Interviewer: A proline stands out at this site, set in a loop just after a pair of aspartates and just before a leucine. It belongs to a BrnT family toxin from Cyanophyceae, and the binder is an antibody Fv.

The target, possibly a single domain of the protein: MELAFEWDKQKAKINQRKHNISFEEASTVFDDPLAVNFDDPDHSTGENRYLIIGLSDQGKFLFVSYTDRDHKIRLISARLVTPKERRYYERENPR

The starting design: VH: EVQLVESGGGLVQPGGSLRLSCAASGFTLSNVAMHWVRQAPGKGLEWVAYIYLKRNLISYADSVKGRFTISADTSKNTAYLQMNSLRAEDTAVYYCARERSLRSRAFAYWGQGTLVTVSS VL: DIQMTQSPSSLSASVGDRVTITCRASQSVVYLFAWYQQKPGKAPKLLIYSASSLQSGVPSRFSGSRSGTDFTLTISSLQPEDFATYYCQQSLGIMATFGQGTKVEIK

Folding the sequences together gives this model.
């Protein structure tokens, strides 16, 4: 069963140039059962925004910003995690 | 249509072993996360074990770690729970369950359950 | 580990009543939260996923809500077939944790 994703095509192109991460790859983080989700209250004015840190299907740890739209996940931005963010992921999923 | 069918439950003495099966149909087992959940008579639901073959991930509840082993046979589209060193407190109906989706991680699909009774 | 404190443990209500069941998570589970109904001798049935989304085939009288770490299941007008035990569940990580259950009895 496949999650439904959406995104702005121009933002995806900008994200690819800026971070070298496609939104297609970013969507695969949602297949990581060890992914850590966070509320993003600083950006949740008007709509609920969330953050997810997880492992992509290409073996990269990604930090992905998204919002929830009915039966779809709208991707906003995606980048590699920092070393601090990676250690947070590893502490939440030890051992 | 998604279906899960558990089998292999029965009566066993303390210290004994049983192997439960969860036969899946309507989806490919290797592409989803599968769980075992148990319910002792008159009690609530207790998560037991997890397998997700796509990422080679397996996890167990502390109460069964070291005694139970979850596995899967993709050629038979079947998950298994090998239960060793059984104790009276392992007496329960054992359900296998599949997640609705990786985003929600809620258990949308459940088998009918199989009863395991551990009694001397 | 995340603990789920579900209340009440049981309640009695009449057909047509509004019923509210609550769960508190010991830490944030974001939206990774679900409600289940279980009738005697049957497997649990998913009612609500992602805190507030109604599962396909579930009557619209069921609703879920989230306020921080507090989660609520509401049955707006109780029906005879709603006699059951209800469980909350968090699924933030691999390990799922269920509440202890709420038995709903019809007067």
């Amino acid at each position: 069963m496949e999650l439904a994703f959406e995104w702005d095509k121009q933002k995806a192109k900008i994200n690819q140039r800026k971070h070298n991460i496609s939104f297609e790859e970013a969507s695969t983080v949602f297949d990581d059962p060890l992914a850590v989700n966070f509320d993003d209250p600083d950006h949740s004015t008007g709509e609920n925004r969330y953050l997810i840190i997880g492992l992509s299907d290409q073996g990269k740890f990604l930090f992905v910003s998204y919002t929830d739209r009915d039966h779809k996940i709208r991707l906003i931005s995606a980048r590699l995690v920092t070393p601090k963010e990676r250690r947070y992921y590893e502490r939440e999923n030890p051992r | 249509e998604v279906q899960l069918v558990e089998s292999g439950g029965g009566l066993v003495q303390p210290g004994g072993s049983l192997r439960l099966s969860c036969a899946a149909s309507g989806f490919t087992l290797s592409n989803v996360a599968m769980h075992w959940v148990r319910q002792a008579p008159g009690k609530g639901l207790e998560w037991v074990a997890y397998i997700y073959l796509k990422r080679n991930l397996i996890s167990y509840a502390d109460s069964v770690k070291g005694r139970f082993t979850i596995s899967a046979d993709t050629s038979k589209n079947t998950a298994y729970l090998q239960m060793n060193s059984l104790r009276a407190e392992d007496t329960a109906v054992y359900y296998c369950a599949r997640e609705r989706s990786l985003r929600s991680r809620a258990f949308a699909y459940w088998g009918q359950g199989t009863l395991v009774t551990v009694s001397s | 580990d995340i603990q789920m404190t579900q209340s009440p443990s049981s309640l009695s209500a009449s057909v047509g009543d509004r019923v509210t069941i609550t769960c508190r998570a010991s830490q944030s589970v974001v939206y990774l939260f679900a409600w289940y109904q279980q009738k005697p001798g049957k497997a649990p049935k998913l009612l609500i996923y992602s805190a507030s989304s109604l599962q396909s085939g579930v009557p619209s009288r069921f609703s879920g809500s989230r306020s921080g770490t507090d989660f609520t299941l509401t049955i707006s007008s109780l029906q005879p077939e709603d006699f059951a035990t209800y469980y909350c569940q968090q699924s933030l990580g691999i390990m799922a944790t269920f509440g202890q259950g709420t038995k709903v009895e019809i007067k």

How should we read what follows?

Designer: Structures and outcomes alike are computed, with each gain or loss in binding taken from a model's assessment of the interface and never from measurement. Numbering runs sequentially along each chain. Every round modifies the incumbent, the best design so far.

At the outset, VH Tyr52, Leu57 and Arg105 gather around the proline, target Pro33, while VL Ile94 lies against target Leu34. The first VL loop covers a strand surface bearing target Asn37, Tyr50 and Tyr66.

Interviewer: What happens with VL G93D?

Designer: Predicted affinity falls sharply. Gly93, in CDR-L3, makes no steady contact, yet with aspartate there the model cannot place the antibody reliably. Perhaps the loop needs glycine's flexibility, or an acid is unwelcome near the target's Pro33 loop. The starting design remains the incumbent.

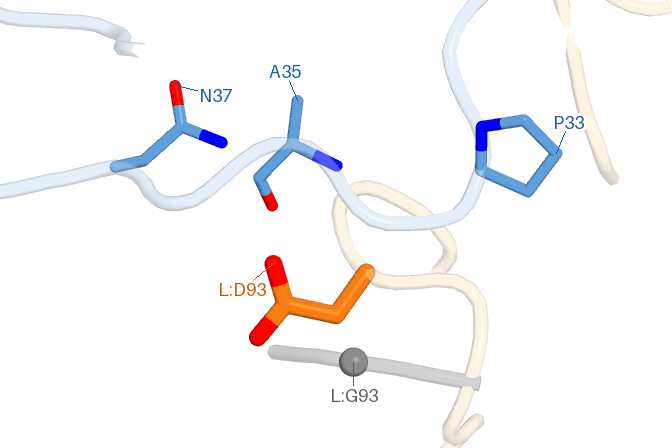
VL G93D beside target Pro33, Ala35 and Asn37, with the old side chain gray, the new one orange and target residues blue. Throughout, dashed lines are the polar contacts of just the one model drawn; a bond that most other predictions lack is treated as absent in the text.

Interviewer: How does VL Y31R fare?

Designer: Computed binding goes down a long way. Tyr31, in CDR-L1, rests against target Tyr50 and Tyr66 and hydrogen-bonds to the latter. Arginine yields no dependable pose, plausibly because a flexible, charged chain is a poor substitute for a ring on this aromatic patch.

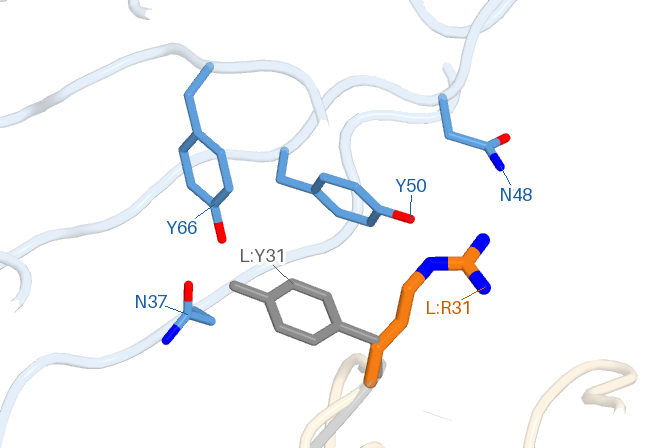
VL Y31R laid onto the earlier pose, with target Asn37, Tyr50 and Tyr66.

Interviewer: And VH L102F?

Designer: It is predicted to weaken binding greatly. Leu102, in CDR-H3, sits against target Asp31. Phenylalanine keeps the hydrophobic character but is larger and flatter, and the docking becomes uncertain. The space may be too tight for a ring.

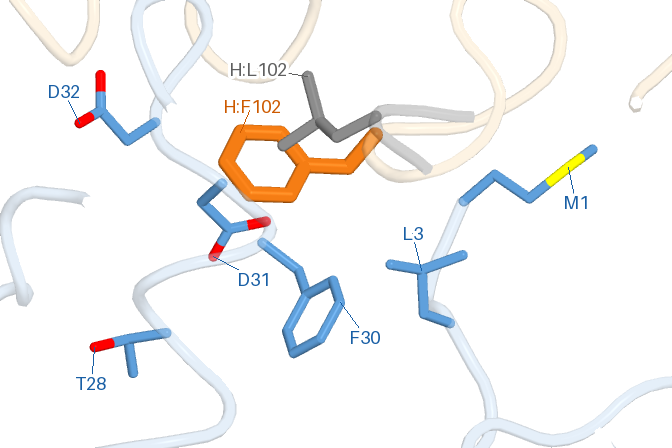
VH L102F laid onto the earlier pose, near target Phe30, Asp31 and Asp32.

Interviewer: What about VH S30R, VL V30G and VL L92E together?

Designer: Predicted affinity falls steeply, and no convincing complex forms. VH Ser30, in CDR-H1, has no lasting contact, and VL Leu92, in CDR-L3, only grazes target Ala35 and Asn37. VL Val30, in CDR-L1, lies across target Asn37, Phe38 and Tyr50, which glycine has no side chain to cover. That could matter, but this round cannot assign blame.

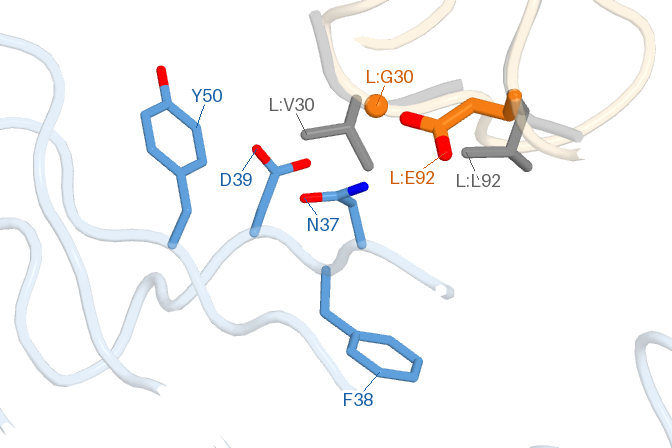
VL V30G and L92E laid onto the earlier pose, with target Asn37, Phe38 and Tyr50.

Interviewer: What does VH L102D do?

Designer: Computed binding drops heavily, leaving the pose unresolved. The change puts a carboxylate where leucine meets target Asp31, so repulsion is likely. Taken with the phenylalanine result, it suggests this position prefers an uncharged side chain of about leucine's size and shape.

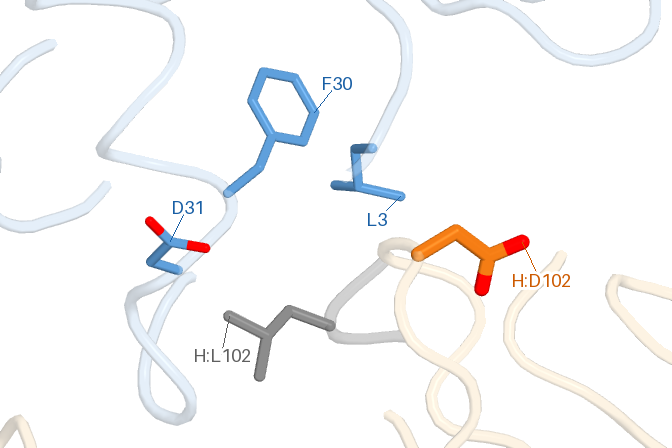
VH L102D laid onto the earlier pose, with target Leu3, Phe30 and Asp31.

Interviewer: Where does VH R55H leave us?

Designer: With much lower predicted affinity. Arg55, in CDR-H2, leans on target Asp32 and forms a salt bridge with it. Histidine is shorter and mostly neutral, so it probably cannot maintain that pairing, and the model finds no trustworthy arrangement.

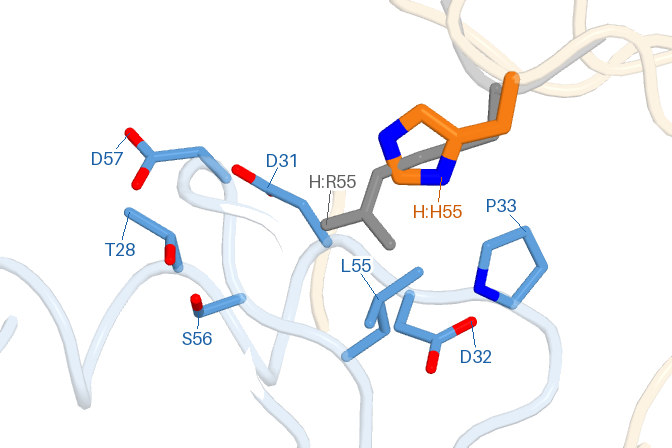
VH R55H laid onto the earlier pose, near target Asp31, Asp32 and Pro33.

Interviewer: And VH R103Y?

Designer: This change is predicted to weaken binding severely. Arg103, in CDR-H3, touches target Leu3 and Ile73 while pairing with target Asp68. Tyrosine offers a surface for packing but no positive charge, which may be why the complex no longer settles. The incumbent is still the starting design.

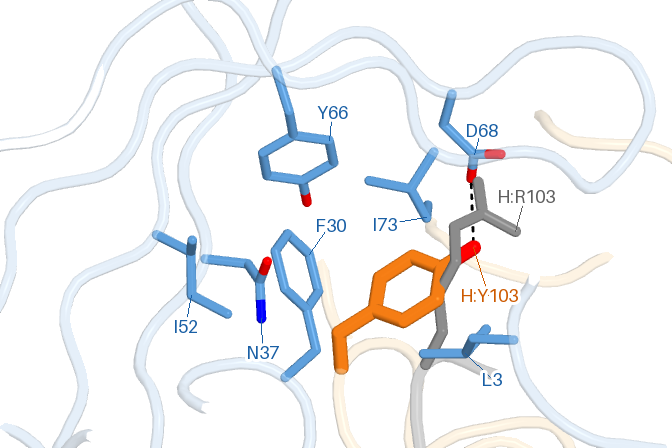
VH R103Y with target Leu3, Asp68 and Ile73.

Interviewer: What about VL L92E alone?

Designer: Predicted affinity rises, and this becomes the incumbent. Where leucine only brushed the target, glutamate lies against target Asn37 and hydrogen-bonds to its backbone. A polar side chain seems better suited to that strand's available backbone.

The pose also shifts. VH Arg103 leaves target Asp68 and Ile73, gaining a hydrogen bond to the Leu3 backbone and contact with Phe5 and Phe30, while VL Tyr31 comes off target Tyr50. The benefit may therefore be spread across the interface. The earlier triple loss presumably came from the other changes or from the combination.

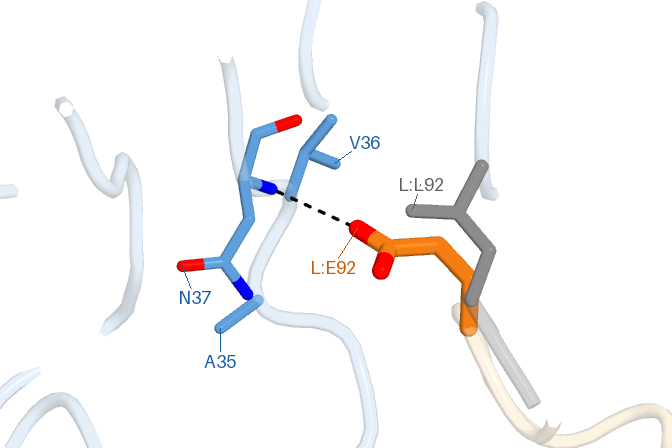
VL L92E beside target Ala35, Val36 and Asn37.

Interviewer: How does VL Y31F compare?

Designer: Computed binding goes down sharply. In the incumbent, Tyr31 rests on target Leu3 and Phe30. Phenylalanine ought to suit such neighbors, yet it gives no reliable pose. Only the hydroxyl is removed, and the contacts do not explain its importance. Evidently a ring alone is insufficient.

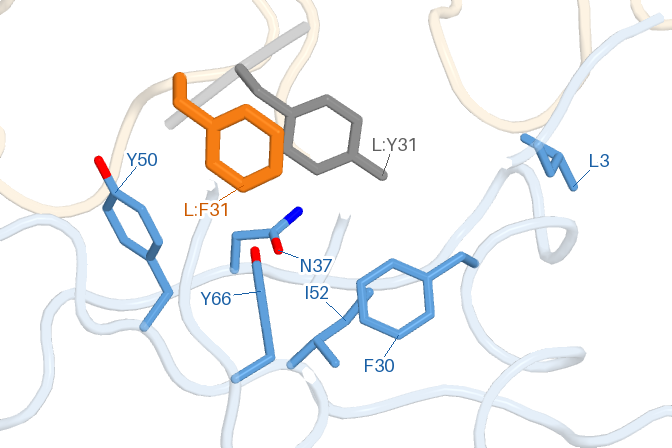
VL Y31F with target Leu3, Phe30, Tyr50 and Tyr66.

Interviewer: What follows from VH R103M?

Designer: A large fall in predicted affinity, with the docking left in doubt. Arg103 now lies along target Leu3, Phe5 and Phe30, hydrogen-bonds to the Leu3 backbone and pairs with Asp31. Methionine mimics the long hydrophobic stem but lacks the charged, hydrogen-bonding tip. Since tyrosine also fares badly, that tip probably matters.

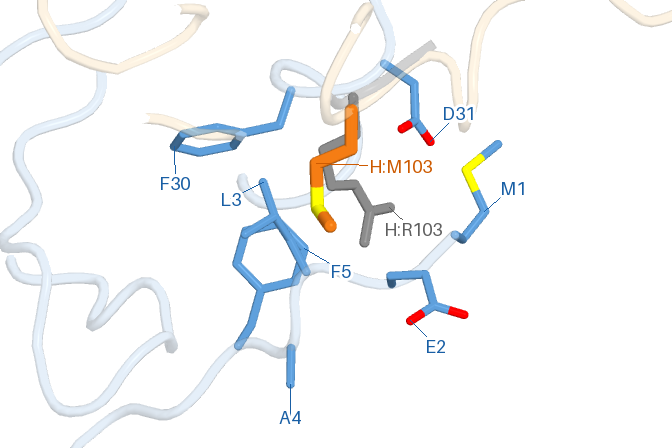
VH R103M laid onto the earlier pose, with target Leu3, Phe5, Phe30 and Asp31.

Interviewer: Suppose VH L102F comes with VL L32P and VL G93S?

Designer: The set is predicted to weaken binding drastically, and no clear pose emerges. VH Leu102 still meets target Asp31, while VL Leu32 and Gly93 just skim target Asn37 and Pro33, respectively. The phenylalanine was already unfavorable alone in the starting design, and proline and serine could distort their loops, but their contributions cannot be separated.

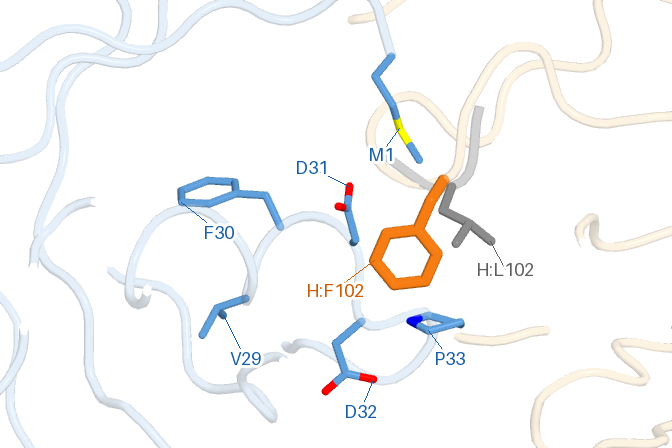
VH L102F laid onto the earlier pose, near target Phe30, Asp31 and Pro33.

Interviewer: And VH Y52H, VH R100Q and VL V30D?

Designer: Computed binding goes far down, without a credible complex. The changes shrink the CDR-H2 ring against target Pro33, remove a CDR-H3 charge paired with target Glu2, and put an acid where valine covers target Asn37 and Tyr50. Any of them could contribute. The L92E design stays the incumbent.

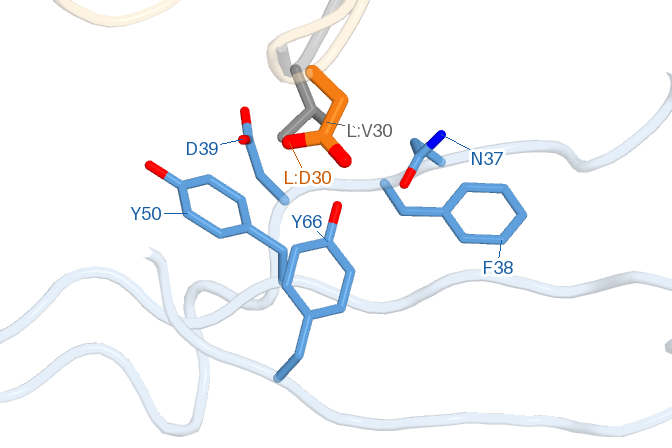
VL V30D laid onto the earlier pose, with target Asn37, Asp39 and Tyr50.

Interviewer: What does VL S28R bring?

Designer: Predicted affinity falls. Ser28, in CDR-L1, hydrogen-bonds to target Asp39. Arginine forms a salt bridge there and lies against that residue and target Phe38, while VH Arg100 picks up target Met1. However, VL Glu92 loses its hydrogen bond to the target Asn37 backbone. The new charge pair apparently does not repay the disturbance nearby, so serine stays.

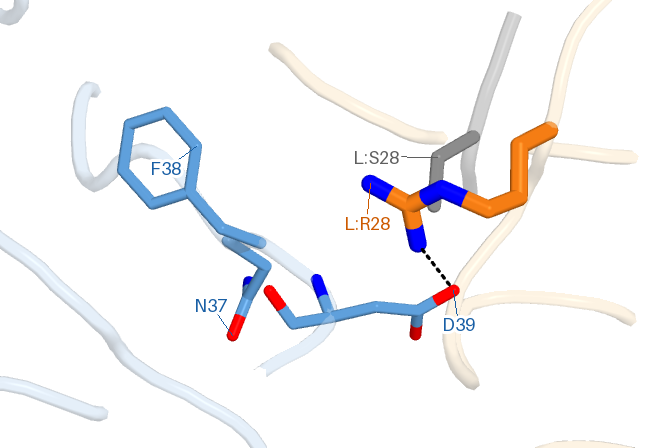
VL S28R with target Asn37, Phe38 and Asp39.

Interviewer: How about VL I94L?

Designer: It is predicted to strengthen binding greatly, making it the new incumbent. Both residues, at this CDR-L3 position, sit against target Pro33 and Leu34, so the contacts alone do not account for the gain. Leucine branches farther from the backbone and may fit that hydrophobic pair more snugly.

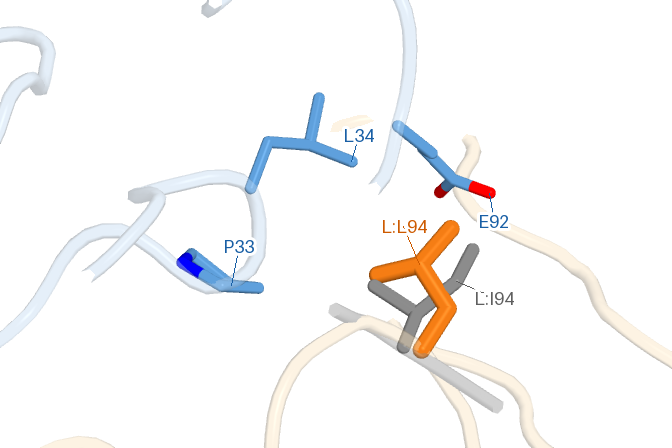
VL I94L against target Pro33 and Leu34.

Interviewer: And VL V30L?

Designer: Computed binding goes down markedly. Valine touches target Tyr50 and Tyr66 in the incumbent, and leucine keeps those while adding target Asn37. Elsewhere, though, VH Arg105 loses its hydrogen bonds to the backbone of target Asp32 and Pro33, along with its packing on the proline. The extra bulk may nudge the antibody off that loop. Valine is retained.

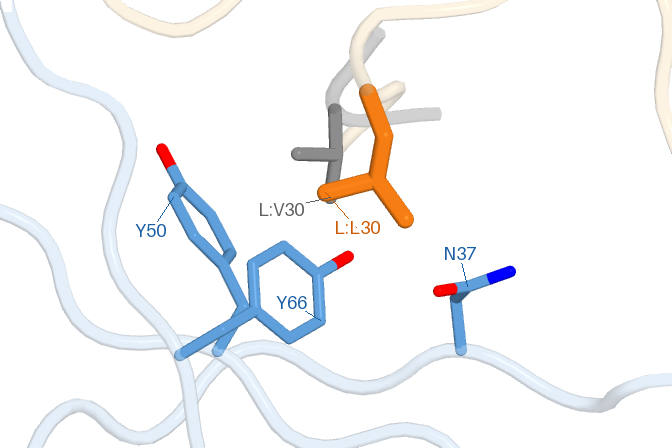
VL V30L with target Asn37, Tyr50 and Tyr66.

Interviewer: What happens with VH L53T, VH R105K and VL S52R?

Designer: Predicted affinity rises, and all three are carried forward. VH position 53, in CDR-H2, makes no steady contact before or after. VH Lys105, in CDR-H3, keeps arginine's packing and backbone hydrogen bond at target Pro33, though not the bond to Asp32. VL position 52, in CDR-L2, trades serine's hydrogen bonds with target His71 for a salt bridge with target Asp68.

Meanwhile, VL Glu92 gives up the target Asn37 backbone and pairs with target Arg91, and VH Arg103 stops packing against target Leu3. Better charge matching may explain the gain, but no single change can take the credit.

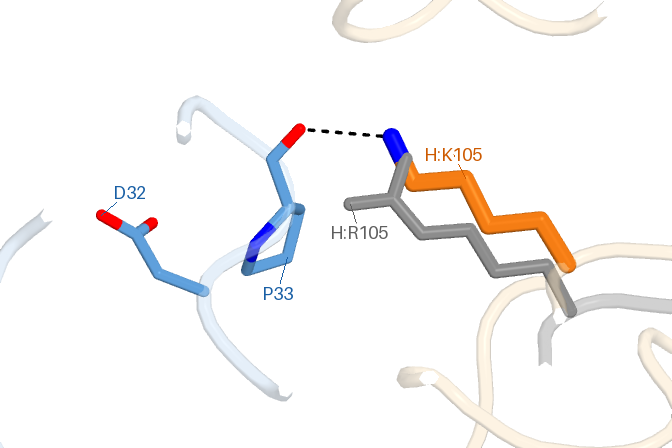
VH R105K beside target Asp32 and Pro33.

Interviewer: Which design comes out best overall?

Designer: The one combining VH L53T and R105K with VL S52R, L92E and I94L. Its predicted binding is far stronger than the starting design's, and its interface is modelled with confidence.

The final sequence: VH: EVQLVESGGGLVQPGGSLRLSCAASGFTLSNVAMHWVRQAPGKGLEWVAYIYTKRNLISYADSVKGRFTISADTSKNTAYLQMNSLRAEDTAVYYCARERSLRSKAFAYWGQGTLVTVSS VL: DIQMTQSPSSLSASVGDRVTITCRASQSVVYLFAWYQQKPGKAPKLLIYSARSLQSGVPSRFSGSRSGTDFTLTISSLQPEDFATYYCQQSEGLMATFGQGTKVEIK

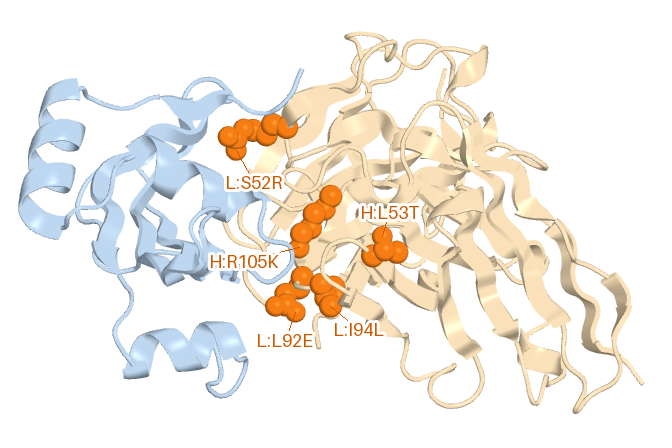
The whole final complex, with the target pale blue, the binder pale orange and side chains that differ from the start as orange spheres.

Interviewer: So what does this target want from a binder?

Designer: The predictions favor close packing around target Pro33 and Leu34, supplied by VH Tyr52, Leu57 and Lys105 and by VL Leu94, where leucine clearly beats isoleucine.

Around that center, they favor positive charges facing the target's acids: VH Arg55 at Asp32, VH Arg100 at Glu2, VH Arg103 at Glu2 and Asp31, VL Arg52 at Asp68, and framework VL Arg66 at Asp39. Single changes support the arginines at VH 55 and 103 most directly. An acid is favored at VL 92, which ends up paired with target Arg91 and Arg95.

They also favor keeping leucine at VH 102 and, in VL, a small serine at 28, a compact valine at 30, tyrosine with its hydroxyl at 31 and glycine at 93. They argue against aspartate at VH 102 or VL 93, and against extra bulk at VH 102, VL 28 or VL 30, since even a larger side chain that gains contacts locally can cost the modelled interface more elsewhere.